# Fitting a helical minibinder to a DM2 domain

How can a small protein hold on to a surface where aromatic rings lie among charged and polar groups? The rings favor a close nonpolar cover, while their neighbors need water or a suitable partner. That was the problem for a 78-residue minibinder facing a DM2 domain-containing protein from Sphingomonas. The structures were modelled, so every effect on binding is a prediction rather than a measurement.

Target: MGEASLTISAVAVSPGKRHHKRRLSREETVATKKKAGAEEAAATQTKAGTGIHAAVQPSKELGVIVGNDALPRSEVISKVWGYIKSKNLQNPENKREILADADLQKVFGRDKCTMFEMNKYISQHLTKV

Starting binder: NNNMSPSARRRYVRNLMQLFAINFLGMFKYFRKEGDMDEFREEARWLYESFREAAKKYGVADRIDRLYERLRREADRQ

Predicted complex (target, then binder):
Amino acid sequence: MGEASLTISAVAVSPGKRHHKRRLSREETVATKKKAGAEEAAATQTKAGTGIHAAVQPSKELGVIVGNDALPRSEVISKVWGYIKSKNLQNPENKREILADADLQKVFGRDKCTMFEMNKYISQHLTKV
Amino acid sequence: NNNMSPSARRRYVRNLMQLFAINFLGMFKYFRKEGDMDEFREEARWLYESFREAAKKYGVADRIDRLYERLRREADRQ
Repeated sequence: MGEASLTISAVAVSPGKRHHKRRLSREETVATKKKAGAEEAAATQTKAGTGIHAAVQPSKELGVIVGNDALPRSEVISKVWGYIKSKNLQNPENKREILADADLQKVFGRDKCTMFEMNKYISQHLTKV
Repeated sequence: NNNMSPSARRRYVRNLMQLFAINFLGMFKYFRKEGDMDEFREEARWLYESFREAAKKYGVADRIDRLYERLRREADRQ
């Protein structure tokens, strides 16, 4: 029963300090990482962006796809992927290419783009709140 | 790319890595909810290839490779 508190203590010994990240991060990160998963790794990569908790406001055009409520950028992307998959918008000859339908074209400003390029167009339809 | 200042190049590369991670996470959230993790792995590979092509132009394809490996490993633990 006290095992959980001891484990928490070890994790709380600030394994994520930036100074330690450069020198000891490999061992310290492994020792403290239990079930972090993709979310923690992605959050670490986005930490420099600041405001990771901040919602963004979709434009009217993007809102047709992701809803009109402010939401985190990763949720915007998740909903865009849901839309792409539900409408089967990937080029079957090149799955990295998205073939925009009428609604998505209003966001991209063109009839196709790659998974990399679409981020630029999506960002143009987001406003910080 | 050769016209970019060193600091501008570093900022661009950081943003590129960040966008890849955000896209990976967004995709992971969707497919985890749908229960289609085999499809997620396939889609994540295509996402990686698309970002890798962009990263290659800036000589940082190896950084995308390492980030993808790390993210894949973490996703597989869930």

At the start, binder helix 1 lay along target residues including R73, S74, W81 and N119, while helix 2 met the target's K85, K95, R96, M115 and F116. Each step changed the best design so far, the parent, which was replaced only when a variant ranked better.

## E43Q and L71V

E43Q with L71V ranked better and became the parent. On helix 2, glutamine gave up glutamate's salt bridge to target K85, kept the hydrogen bond to Q90, and rested against W81 and K85. On helix 3, valine reached target V11 where leucine had lacked a steady partner. The pose shifted too, and neither change could be credited alone.

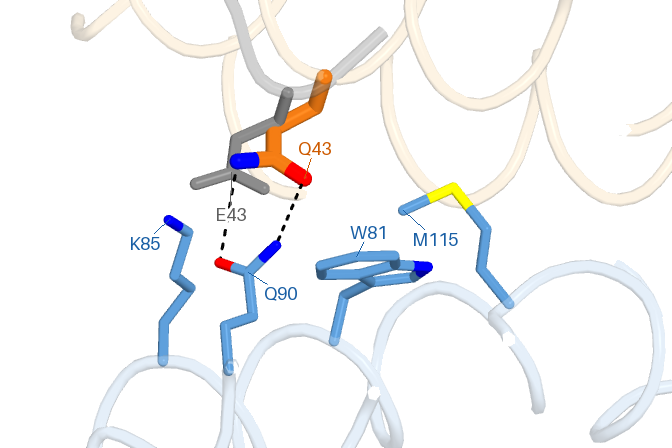
E43Q beside target W81, K85, Q90 and M115, with the old side chain gray, the new one orange and target residues blue. Each close-up shows one of several predicted models, with close polar atoms joined by dashes; the text follows the consensus of the predictions, so the two can differ.

## I22K and A54L

With I22K and A54L, predicted binding was far weaker. Helix 1's I22 had nestled against target I52 and R73. In a different pose, the lysine lay near the target's like-charged K85, and binder position 54 left target F116 for H53. A positive charge beside R73 may have disfavored the original arrangement.

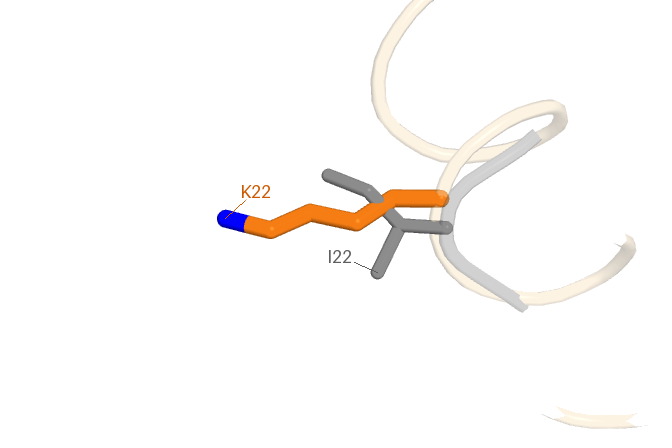
I22K, with the old binder laid onto the new pose.

## F24L and L25I

The helix 1 changes F24L and L25I left the ranking about the same. Both positions lost target I8, but as the binder shifted, I25 kept target S74 and added the target's E39, A42 and I52. New packing may have offset the loss.

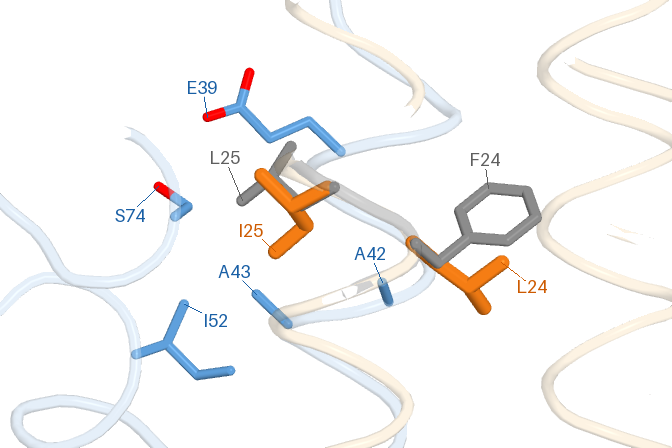
L25I and F24L with target E39, A42, A43, I52 and S74, the old binder overlaid on the new pose.

## L25Y and F28Y

Two tyrosines, L25Y and F28Y, ranked far worse. Position 25 kept target I8 but lost S74, position 28 moved from grazing I8 to lying against L6, and binder Q18 lost target I52. The larger, hydroxyl-bearing side chains may have pushed helix 1 into a poorer fit.

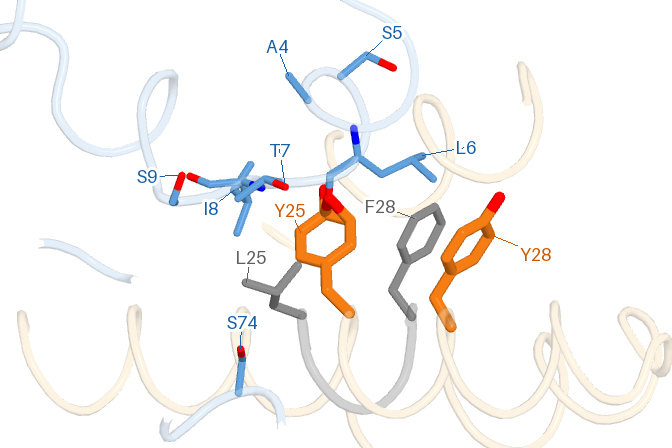
L25Y and F28Y near target A4 through S9 and S74.

## L25N and Q43S

The step combining L25N and Q43S was predicted to bind more tightly, and both changes were carried forward. Asparagine only brushed target L6, T7, I8 and S74, whereas leucine had pressed against the latter two. Serine traded target W81, K85 and Q90 for M115. The benefit may have come from the accompanying shift, which paired binder E42 with target K95 in a salt bridge and brought binder L47 onto target F116.

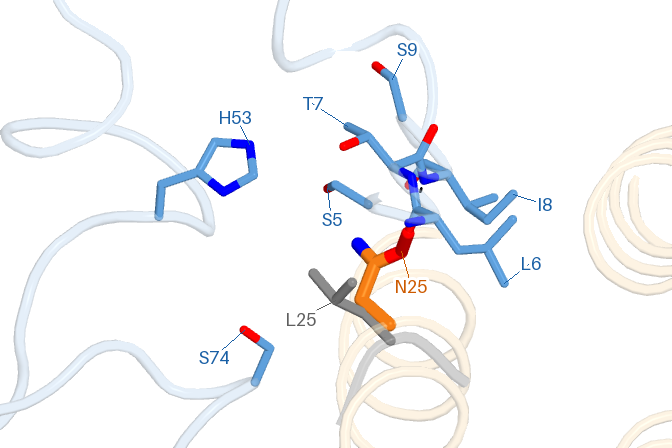
L25N among target S5 through S9, H53 and S74.

## Y30L and E39K

Y30L plus E39K ranked far worse than this new parent. Helix 1's tyrosine had spanned target S78, W81, G82 and K85, while helix 2's glutamate formed salt bridges with target K85 and K95. Both replacements ended up by target F116 in a different pose. Losing the ring, reversing the charge, or both could have dislodged the binder.

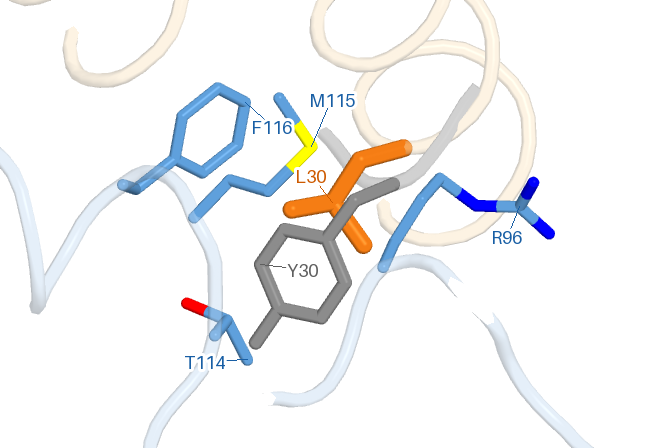
Y30L with target R96, T114, M115 and F116, the old binder overlaid on the new pose.

## L19K and A21R

Adding two positive charges to helix 1, L19K and A21R, made predicted binding much weaker. Leucine had leaned on target N119, but lysine merely skimmed N119 and S123. Arginine lost alanine's faint contact with target I8 and I52. Neither charge found a salt bridge, and the largely basic site may have repelled them.

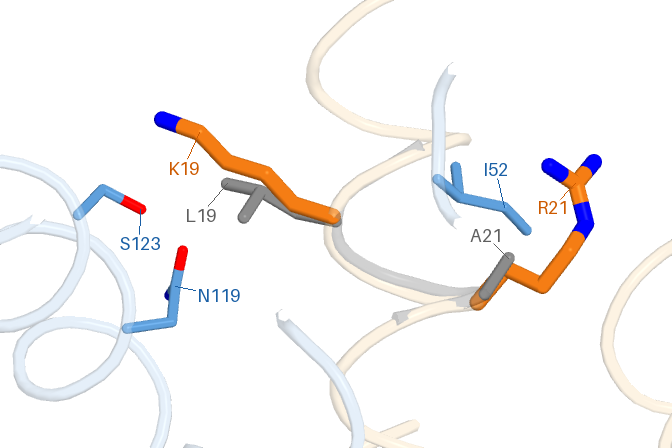
L19K and A21R with target I52, N119 and S123, the old binder overlaid on the new pose.

## Q18V and Y30E

The variant carrying Q18V and Y30E ranked far worse. Valine lost glutamine's contact with target I52. Glutamate left the tyrosine's place around target W81 and, in another pose, formed a salt bridge with R96. As with Y30L, this suggested that the ring helped set the pose, although neither step isolated it.

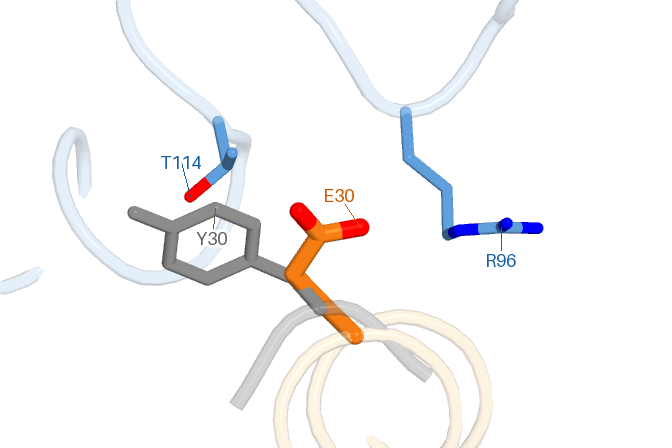
Y30E with target R96 and T114, the old binder overlaid on the new pose.

## L47G and S50D

On helix 2, L47G and S50D ranked about level with the parent. Glycine surrendered most of leucine's packing against target M115 and F116. Where serine had rested on F116, aspartate made a salt bridge to target R96 and hydrogen bonds to T114 and the backbone of M115 and F116. Polar gains plausibly balanced nonpolar losses.

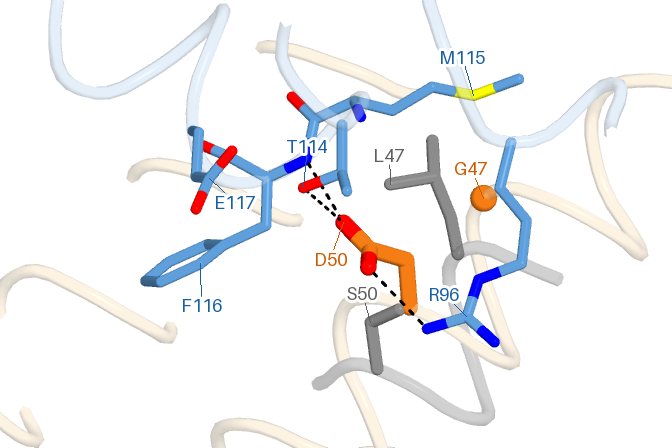
S50D and L47G beside target R96 and T114 through E117.

## N23A and A54E

N23A together with A54E ranked better, giving the next parent. On helix 1, alanine replaced a hydrogen bond to target N119 with simple packing. On helix 2, glutamate lay against target F116, which alanine had scarcely reached. The binder shifted, and its K29 and Y30 gained hydrogen bonds to target S74 and S78, respectively. A closer overall fit may have outweighed the loss of salt bridges to target K95.

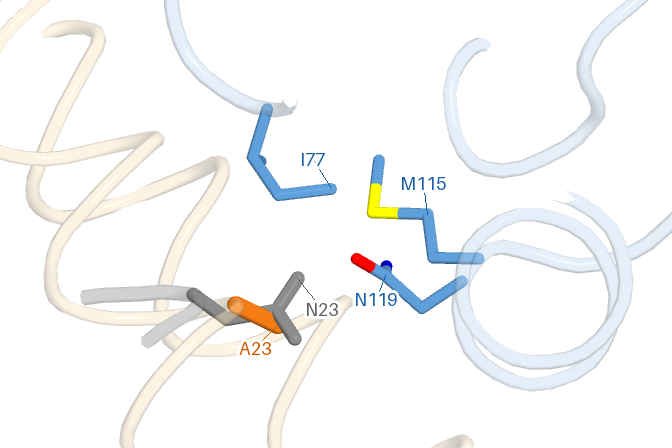
N23A near target I77, M115 and N119.

## S43M and V71M

Predicted binding hardly moved with S43M and V71M. At position 43, methionine reached target W81, Q90 and M115, where serine had only grazed M115. At position 71, it lost valine's contact with target I8, so the effects may have cancelled.

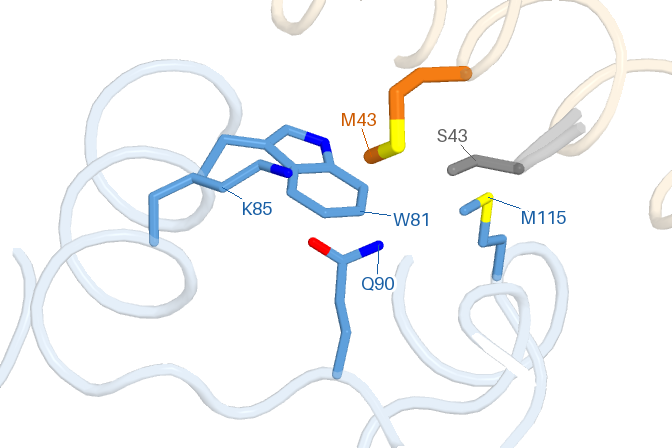
S43M among target W81, K85, Q90 and M115.

## R32Y and V71W

R32Y with V71W ranked much like the parent. Position 32 on helix 1 had no lasting target contact before or after. Tryptophan only skimmed target L6 and I8, where valine had sat against I8, so the added bulk apparently found little to cover.

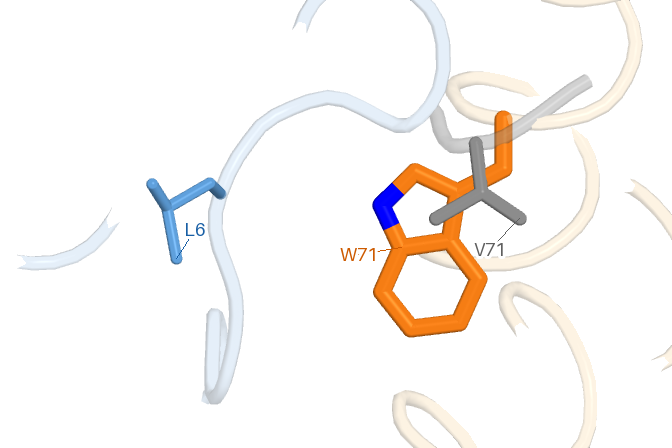
V71W near target L6, the old binder overlaid on the new pose.

## L19S and W46Y

The pair L19S and W46Y made little difference to predicted binding. Tyrosine preserved tryptophan's contacts with target K95, R96 and M115, suggesting that either ring suited this spot. Serine lost leucine's packing against target N119 and K120, but binder E39 and E42 regained salt bridges to target K95, perhaps compensating.

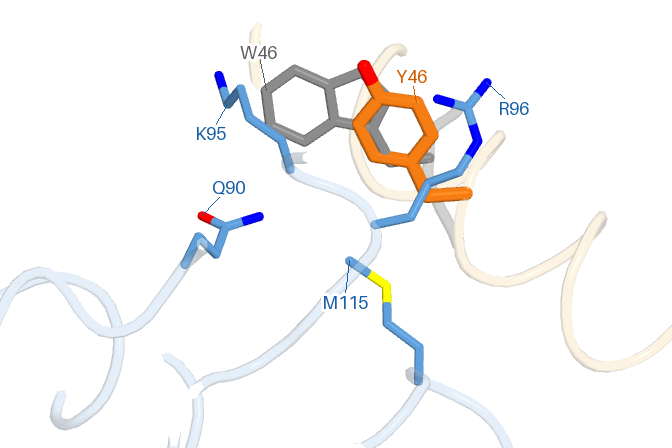
W46Y beside target Q90, K95, R96 and M115.

## N25M and R32K

After N25M and R32K, the ranking was essentially unchanged. In this parent, N25 touched target L6 and I8 and hydrogen-bonded to the L6 backbone. Methionine instead settled against target L6 and S74, apparently a fair exchange. Position 32 still had no steady partner.

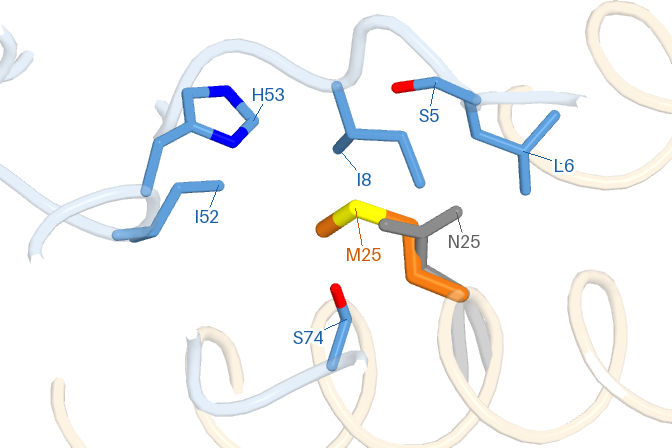
N25M among target S5, L6, I8, I52, H53 and S74.

## Q18E and N25L

Q18E and N25L were predicted to bind about as tightly as the parent. Glutamate kept target I52, lost V13 and gained a salt bridge with R73. Leucine gave up the hydrogen bond to target L6 while packing against L6 and S74, suggesting again that this bond was replaceable.

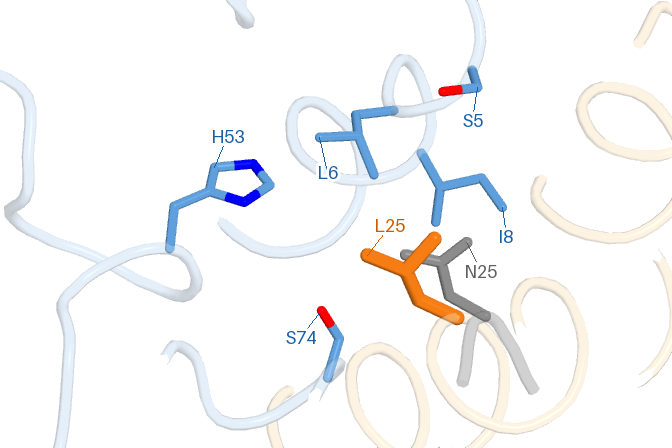
N25L among target S5, L6, I8, H53 and S74.

## I22K and G26F

Combining I22K with G26F ranked far worse. No reliable pose emerged, so only the parent's contacts offered clues. Its I22 lay against target I52 and R73, and its G26 lightly touched target S74, I77 and S78. Charge repulsion at the first position or crowding at the second could have been responsible.

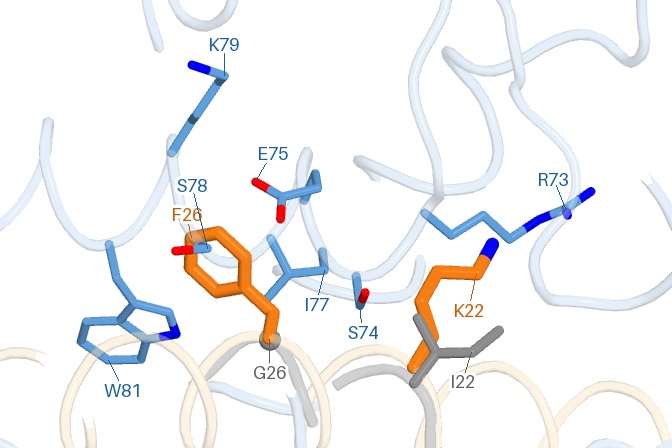
G26F and I22K near target R73, S74, I77, S78 and W81, with the variant laid onto the parent's pose.

## M27W and Q78L

M27W and Q78L were predicted to bind far more weakly. On helix 1, tryptophan kept methionine's contact with target W81 and added M115. The binder's terminal residue went from brushing target S5 to resting on I8. Contacts elsewhere came and went without clearly explaining so large a drop.

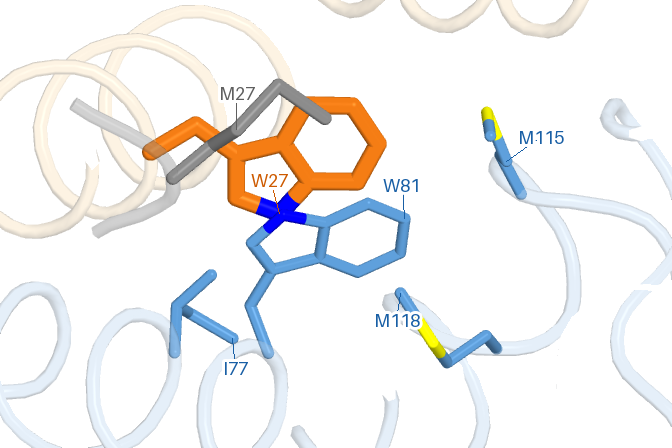
M27W beside target I77, W81, M115 and M118.

## Q18L and F28Q

With Q18L and F28Q, the design ranked about the same. Position 18 exchanged target V13 and I52 for A42, and position 28 lost target L6. In the shifted pose, binder Y12 and N15 picked up target L6 and I8, possibly making up the difference.

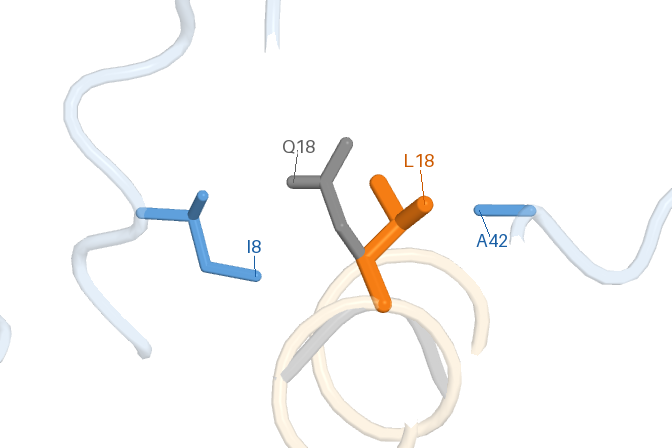
Q18L with target I8 and A42, the old binder overlaid on the new pose.

## N23A, L25N, E43S, A54E and L71V together

The best design overall carried N23A, L25N, E43S, A54E and L71V. It ranked far better than the start, and its interface was predicted with confidence.

Final binder: NNNMSPSARRRYVRNLMQLFAIAFNGMFKYFRKEGDMDEFRESARWLYESFREEAKKYGVADRIDRLYERVRREADRQ

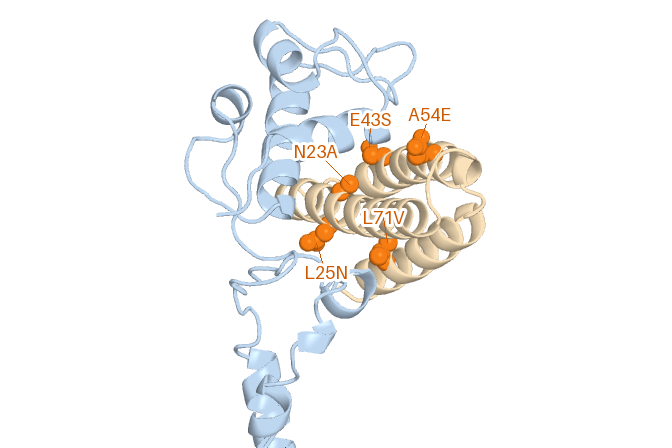
The whole final complex, with the target pale blue, the binder pale orange and side chains that differ from the start as orange spheres.

So what did this target want? On binder helix 1, the predictions favored a nonpolar I22 against target I52 and R73, a flexible M27 on W81, and an aromatic Y30 across S78, W81, G82 and K85. Small residues at binder positions 23 and 26 accompanied these, as did K29, paired with target E75.

On helix 2, they favored an acidic E39 facing target K85 and an aromatic ring at position 46 against target K95, R96 and M115. Binder L47 also covered M115, while L16, S50, F51 and E54 gathered around target F116. Binder positions 18, 25, 32, 43 and 71 accepted varied side chains.

The predictions disfavored variants that put positive charge at binder positions 19, 21, 22 or 39, removed the ring at 30, or introduced large rings at 25 to 27. Because changes came in pairs, each of these warnings remains an inference. Overall, the models favored keeping the target's aromatic rings covered and meeting its basic residues with neutral or acidic side chains.